The target is an antibiotic biosynthesis monooxygenase from Croceimicrobium. Its site combines an exposed helix with neighbouring strands and loops, and faces a three-helix minibinder of 71 residues.

Target sequence: MITHWKGDPPTAPYYAVIFISQKSEQLDGYAEADAEMMSEAQKQEGYLGYSSSGEPKQGIFISYWKDQESIQKWRAHSGHIQAKQNGKQSWYNYYHSIIAKVERSVIHGEWLEGIQ

Starting binder: NPLTDDEFIEQARRAIEERKQGKLTSNQFFDTVADIFDRWRKGGPSDDPEKRAAIEAVAAEISDTLRAYAQ

Structure prediction before any mutation:
Amino acid sequence: MITHWKGDPPTAPYYAVIFISQKSEQLDGYAEADAEMMSEAQKQEGYLGYSSSGEPKQGIFISYWKDQESIQKWRAHSGHIQAKQNGKQSWYNYYHSIIAKVERSVIHGEWLEGIQ
Amino acid sequence: NPLTDDEFIEQARRAIEERKQGKLTSNQFFDTVADIFDRWRKGGPSDDPEKRAAIEAVAAEISDTLRAYAQ
């Protein structure tokens, strides 16, 4: 599990894109697309960071964004990355994609890298 | 500055090792990965099945490293 902020942790309000999934056995191109999408999100205007937790087969991935415009631009960009792999519909047996507005946020301490 | 499949794999593995050794911050690792993906796409990924398998394997390791914990 990890939480990573690109810069200082944001003050609410901001947005969370939550992706809850269970992978299928058809994962051709998944790792390539996933690695590219994660690294490309770092470059997007309005990207704030992410949190991730789960086992290899299932989990939760959360990306944080300053506004809905940034999310819409990211969806278009990541859609092109996924389409190159011909695989999105085959990668998952289940997914639940949520866009939520964060009205309140409290952070205590700093996330320590490398503890595991 | 396009990369071949082999150059992508080599540079990705080097970046992963440097991240695990604490030589790169998370942001630096993200930037490095984004750069080698951009350059690899310009070089034109091959259809060689052995290279594609190796690419998929190193991409999975990139994803694990971006999540900050080796599985």

Every structure and every verdict on binding here comes from prediction, not measurement. Each mutant is built on the baseline, the best binder so far, and only mutants that rank higher are carried forward.

## L66M

Q: Binder L66, in helix 3, rests against target M38, and its backbone hydrogen-bonds to target Y50. What does methionine do here?

A: The mutant ranks far higher and becomes the baseline. M66 keeps both contacts and also reaches target S39, so its flexible, unbranched chain probably fits this surface better.

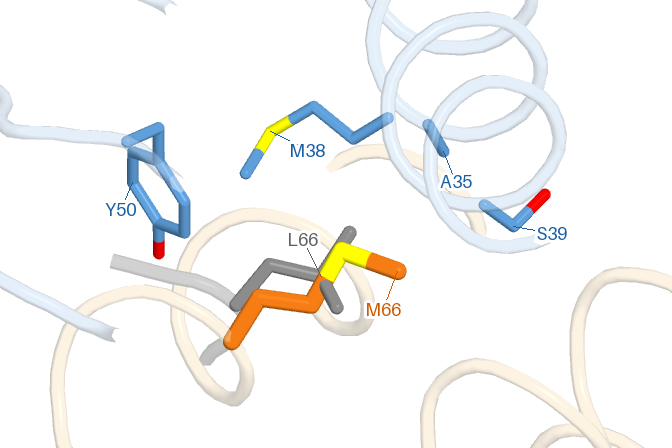
L66M beside target M38, S39 and Y50, with the old side chain gray, the new one orange and target residues blue. The close-ups each come from a single predicted structure, whose polar contacts are dashed; a bond that most other predictions lack is treated as absent in the text.

## N27D, A34R and A60M

Q: In helix 2, binder N27 hydrogen-bonds to target H4, Q42 and the K6 backbone, while A34 meets target S39 and K43. In helix 3, A60 grazes target A31. What if all three change?

A: By the model, binding is far less likely. D27 retains only the H4 bond, R34 keeps the same partners, and M60 meets target Y30 and A31. The lost bonds may matter, but no mutation is isolated.

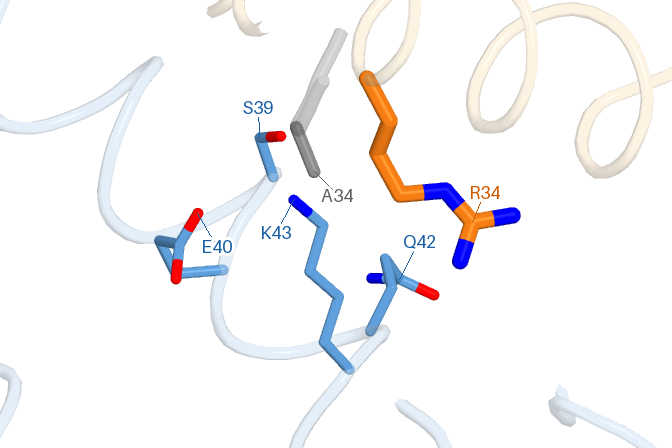
A34R beside target S39, E40, Q42 and K43.

## N27W

Q: Can tryptophan replace binder N27 and its hydrogen bonds to target H4, K6 and Q42?

A: This mutant ranks lower. W27 leans on K6 and Q42 without bonding to them, and here the packing apparently fails to repay the loss.

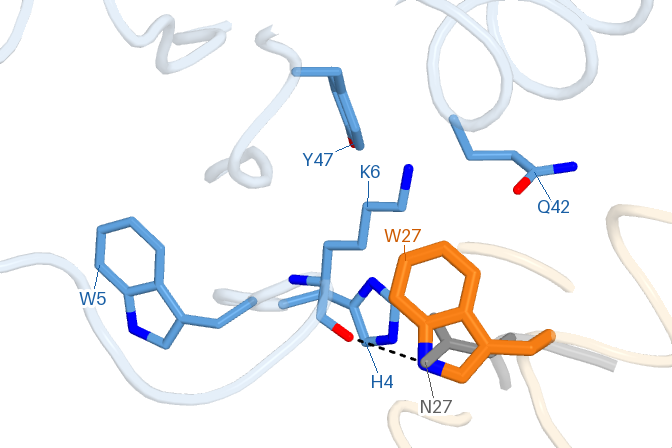
N27W among target H4, W5, K6, Q42 and Y47.

## M66I

Q: Binder M66 lies against target M38 and S39. How does isoleucine compare?

A: It ranks lower. I66 touches target M38 and Y50 but misses S39, suggesting that a shorter, branched chain fits less well.

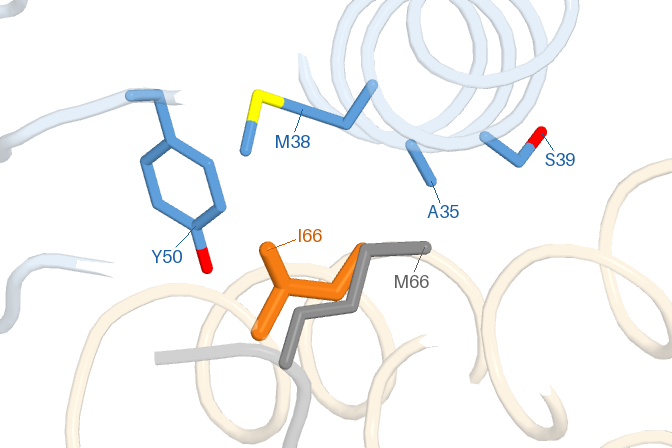
M66I near target A35, M38, S39 and Y50.

## E56D

Q: Binder E56, in helix 3, hydrogen-bonds to the target backbone at G29 and A31. What happens when the acid is one carbon shorter?

A: The model finds it less likely to bind. D56 loses those bonds and sits near target E32, where like charges probably repel.

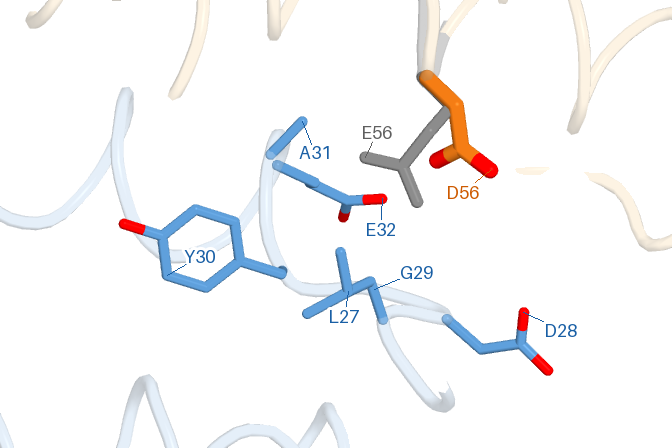
E56D beside the target stretch from L27 to E32.

## T65V

Q: Binder T65, in helix 3, has no lasting contact with the target. Does swapping its hydroxyl for a methyl matter?

A: The mutant ranks higher, so V65 joins the baseline. It still has no steady partner, but binder A68 now meets target M1 and I2, with a backbone hydrogen bond to M1. The benefit seems indirect.

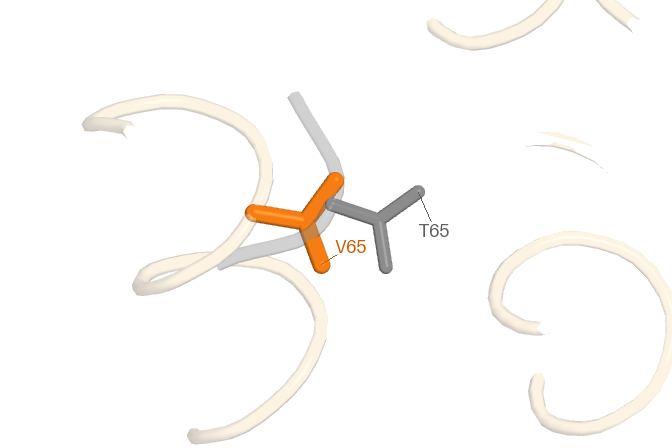
T65V, with no target residue near enough to draw.

## F37M, A59D and R67K

Q: Binder F37, in helix 2, covers target A35 and E36. In helix 3, A59 touches target A31 and E32, while R67 forms a salt bridge with target D34 and contacts M38 and F61. How does this triple mutant fare?

A: It ranks far lower, and the model cannot place it reliably. Aspartate beside target E32 may be unfavorable, but there are no dependable contacts to explain the result.

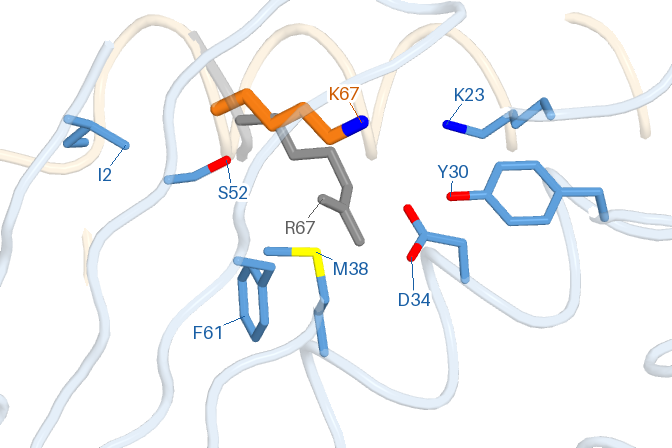
R67K, overlaid on the baseline pose, near target D34, M38, S52 and F61.

## A34H

Q: Binder A34 sits against target S39 and K43. What does a histidine ring bring?

A: Binding becomes less likely, by the model. H34 adds a hydrogen bond to target E40, yet binder A68 loses target M1 and I2. That distant loss may outweigh the local gain.

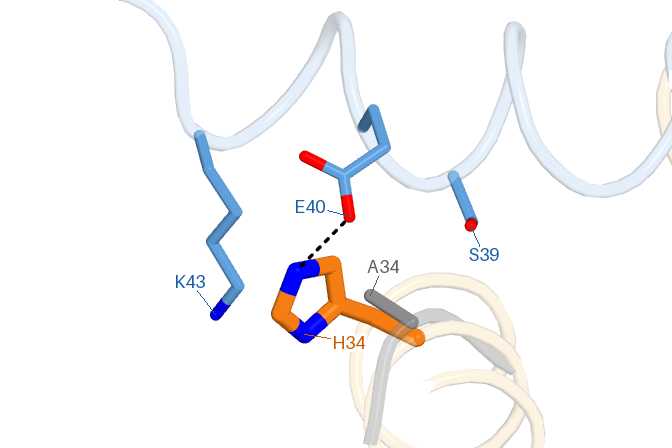
A34H beside target S39, E40 and K43.

## N27H, A68E and Y69Q

Q: Binder N27 bonds to target H4, K6 and Q42. In the binder's tail, A68 touches target M1 and I2, and Y69 lies along target G54, E55 and P56. What follows from replacing them together?

A: The mutant ranks far lower. H27 bonds only to Q42, E68 loses the backbone bond to M1, and Q69 hydrogen-bonds to the loop but gives up tyrosine's packing. Any of these could contribute.

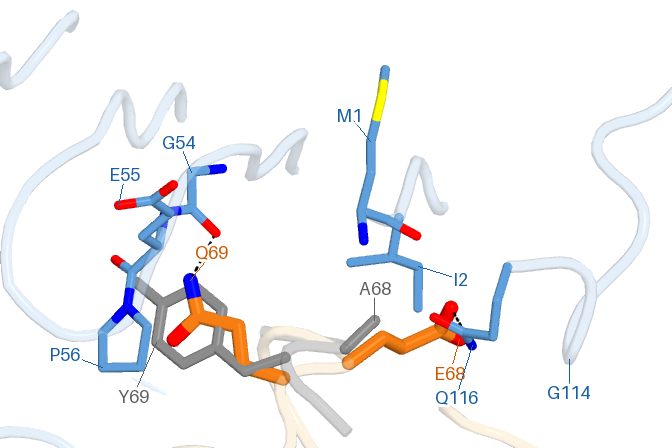
Y69Q and A68E near target M1, I2, G54, E55 and P56.

## N27W, A34H and I36L

Q: Binder N27 bonds to target H4, K6 and Q42, and A34 touches target S39 and K43. I36, also in helix 2, has no steady target partner. What happens when two earlier mutations return alongside I36L?

A: The combination ranks higher, and all three enter the baseline. W27 now nestles among target H4, W5, K6, Q42, Y47 and Y50, hydrogen-bonding to H4 and the W5 backbone. H34 bonds to target E40, and binder D31 engages target Q42 and K43.

N27W and A34H each rank lower alone, though the single N27W mutant also lacks V65. Perhaps L36 adjusts how the helix sits, but it is never tested separately.

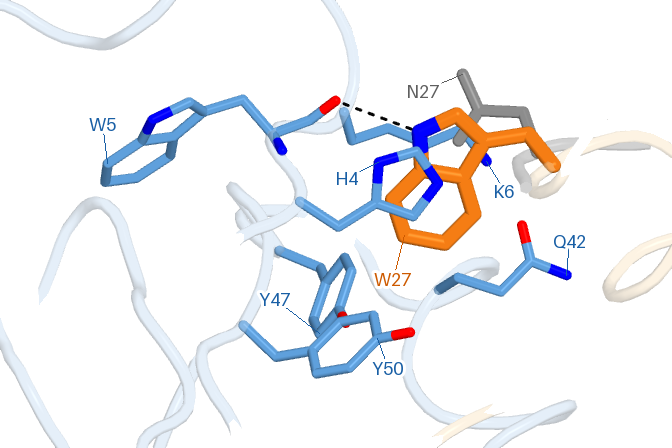
N27W among target H4, W5, K6, Q42, Y47 and Y50.

## A60R

Q: Binder A60 only brushes target A31. What does a long, positive side chain change?

A: The mutant ranks lower. R60 finds no new partner, while binder W27 loses target Y47 and binder E56 loses its bond to target G29. Local contacts do not explain the drop.

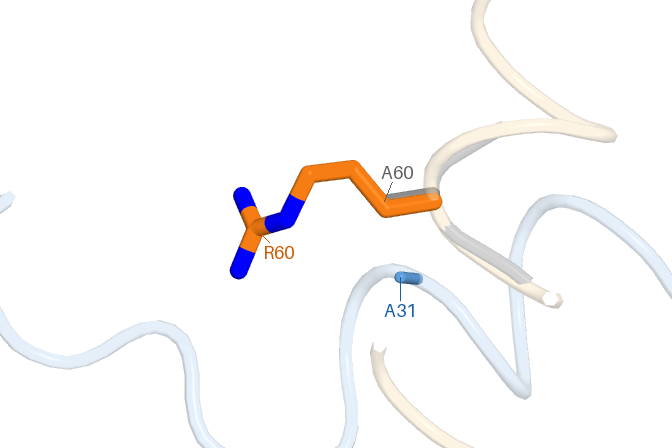
A60R beside target A31.

## D64Q, R67H and A70R

Q: Binder D64 and A70 skim target P56 and G54, respectively, while R67 pairs with target D34 and touches S52 and F61. How does rearranging these charges turn out?

A: The model rates it less likely to bind. H67 hydrogen-bonds to D34 and S52 in place of the salt bridge, while Q64 and R70 make little contact. The binder shifts and W27 loses its bonds to target H4 and W5, although no single mutation can be blamed.

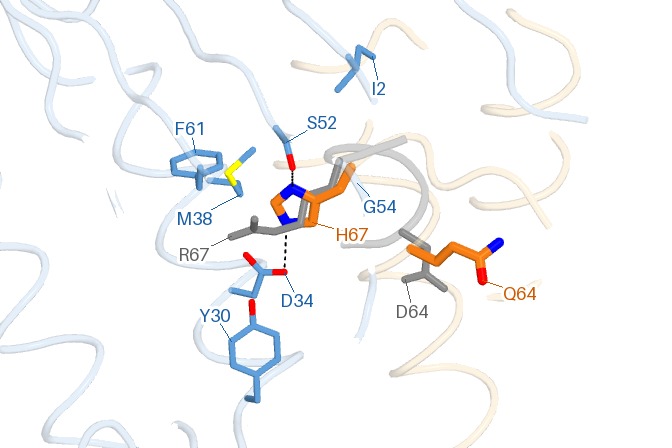
R67H and D64Q near target D34, M38, S52 and F61.

## V65L

Q: Binder V65 makes no persistent target contact. Is leucine interchangeable with it?

A: Leucine ranks lower. It also lacks a partner, and binder W27 loses its hydrogen bonds to target H4 and W5. Side-chain shape here may influence the interface indirectly.

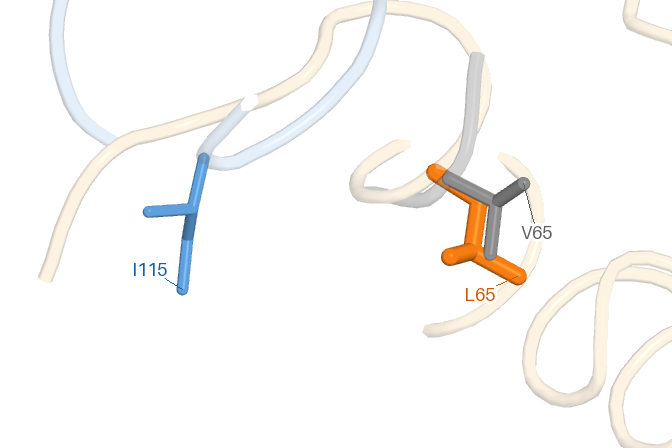
V65L near target I115.

## M66T

Q: Binder M66 contacts target M38, S39 and Y50. What about a small, polar threonine?

A: Predicted binding is far less likely. T66 merely grazes target D34, and the binder moves. As with leucine and isoleucine, the comparison suggests that methionine's nonpolar reach matters.

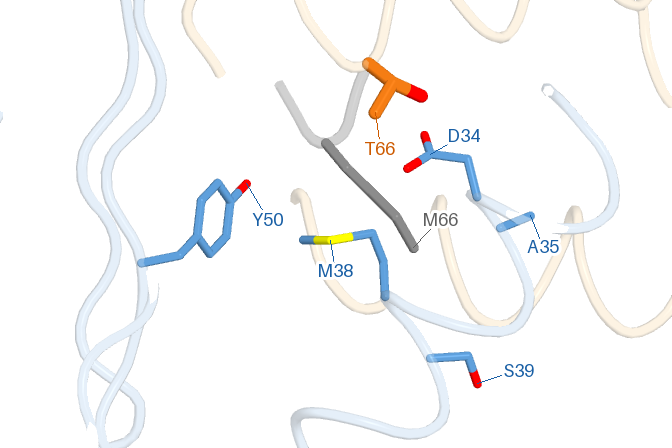
M66T near target D34, M38, S39 and Y50.

## R67T

Q: Binder R67 pairs with target D34 and rests on S52 and F61. How does threonine fare here?

A: It ranks far lower. The salt bridge disappears, T67 only brushes target G54 and P56, and the pose changes. Both length and positive charge probably count.

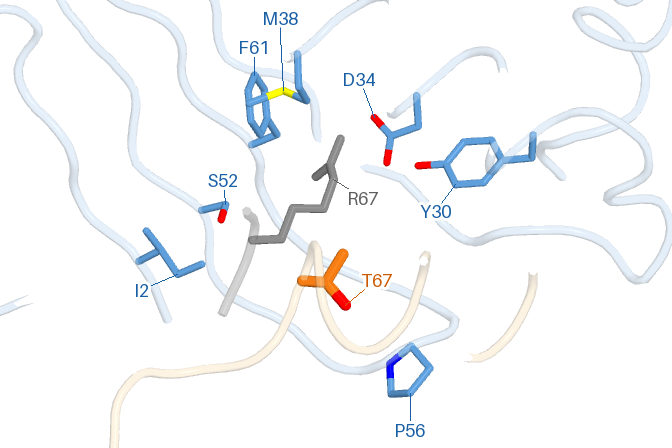
R67T near target D34, S52, P56 and F61.

## F37N

Q: Binder F37 lays its ring over target A35 and E36. What does a polar amide do instead?

A: The mutant is far less likely to bind, by the model, which finds no trustworthy placement for it. Asparagine presumably cannot supply the broad nonpolar face that covers A35.

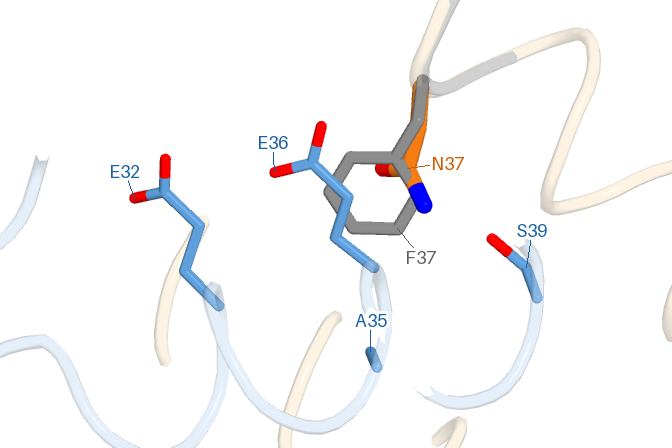
F37N, overlaid on the baseline pose, near target E32, A35, E36 and S39.

## F30I

Q: Binder F30, in helix 2, sits among target M38, Q42 and Y50. Can isoleucine, also hydrophobic, take its place?

A: The mutant ranks far lower. In a shifted pose, I30 touches target M38 and S39 but loses Q42 and Y50. This spot appears to need the ring's size and shape.

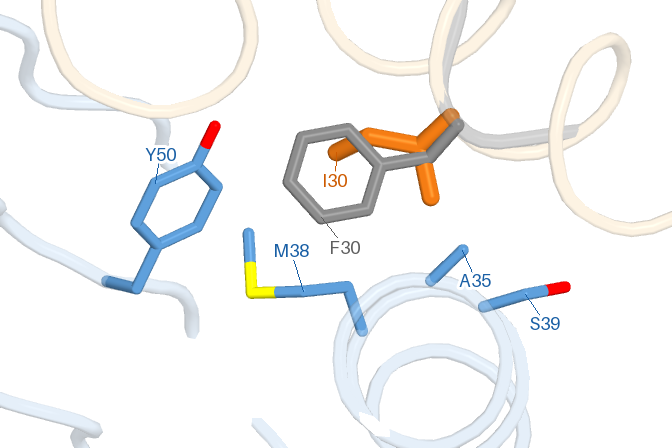
F30I near target A35, M38, S39 and Y50, with the old binder overlaid on the new pose.

## What the predictions favor

The best design carries N27W, A34H, I36L, T65V and L66M. It ranks far higher than the start, with a confidently predicted interface.

Final binder: NPLTDDEFIEQARRAIEERKQGKLTSWQFFDTVHDLFDRWRKGGPSDDPEKRAAIEAVAAEISDVMRAYAQ

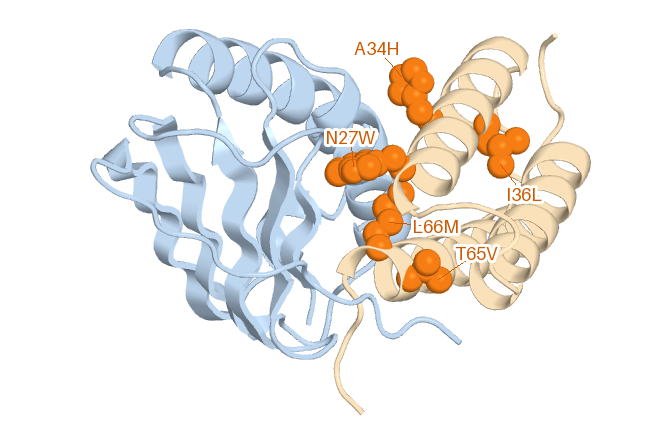
The final complex, with the target pale blue, the binder pale orange and mutated side chains as orange spheres.

The predictions favor a nonpolar centre over target A35, M38 and Y50, built from aromatic rings at binder positions 30 and 37 and a flexible methionine at 66. Around it they favor long charged side chains, with binder R67 reaching target D34 and binder E56 reaching the target backbone near G29.

Binder W27 and H34 are favored in company with L36 and V65, so they are best judged as a set. Valine is the preferred residue of those tried at 65, despite having no steady target contact.

The predictions argue against shortening binder residues 56, 66 or 67, removing the rings at 30 or 37, or placing an unpartnered arginine at 60.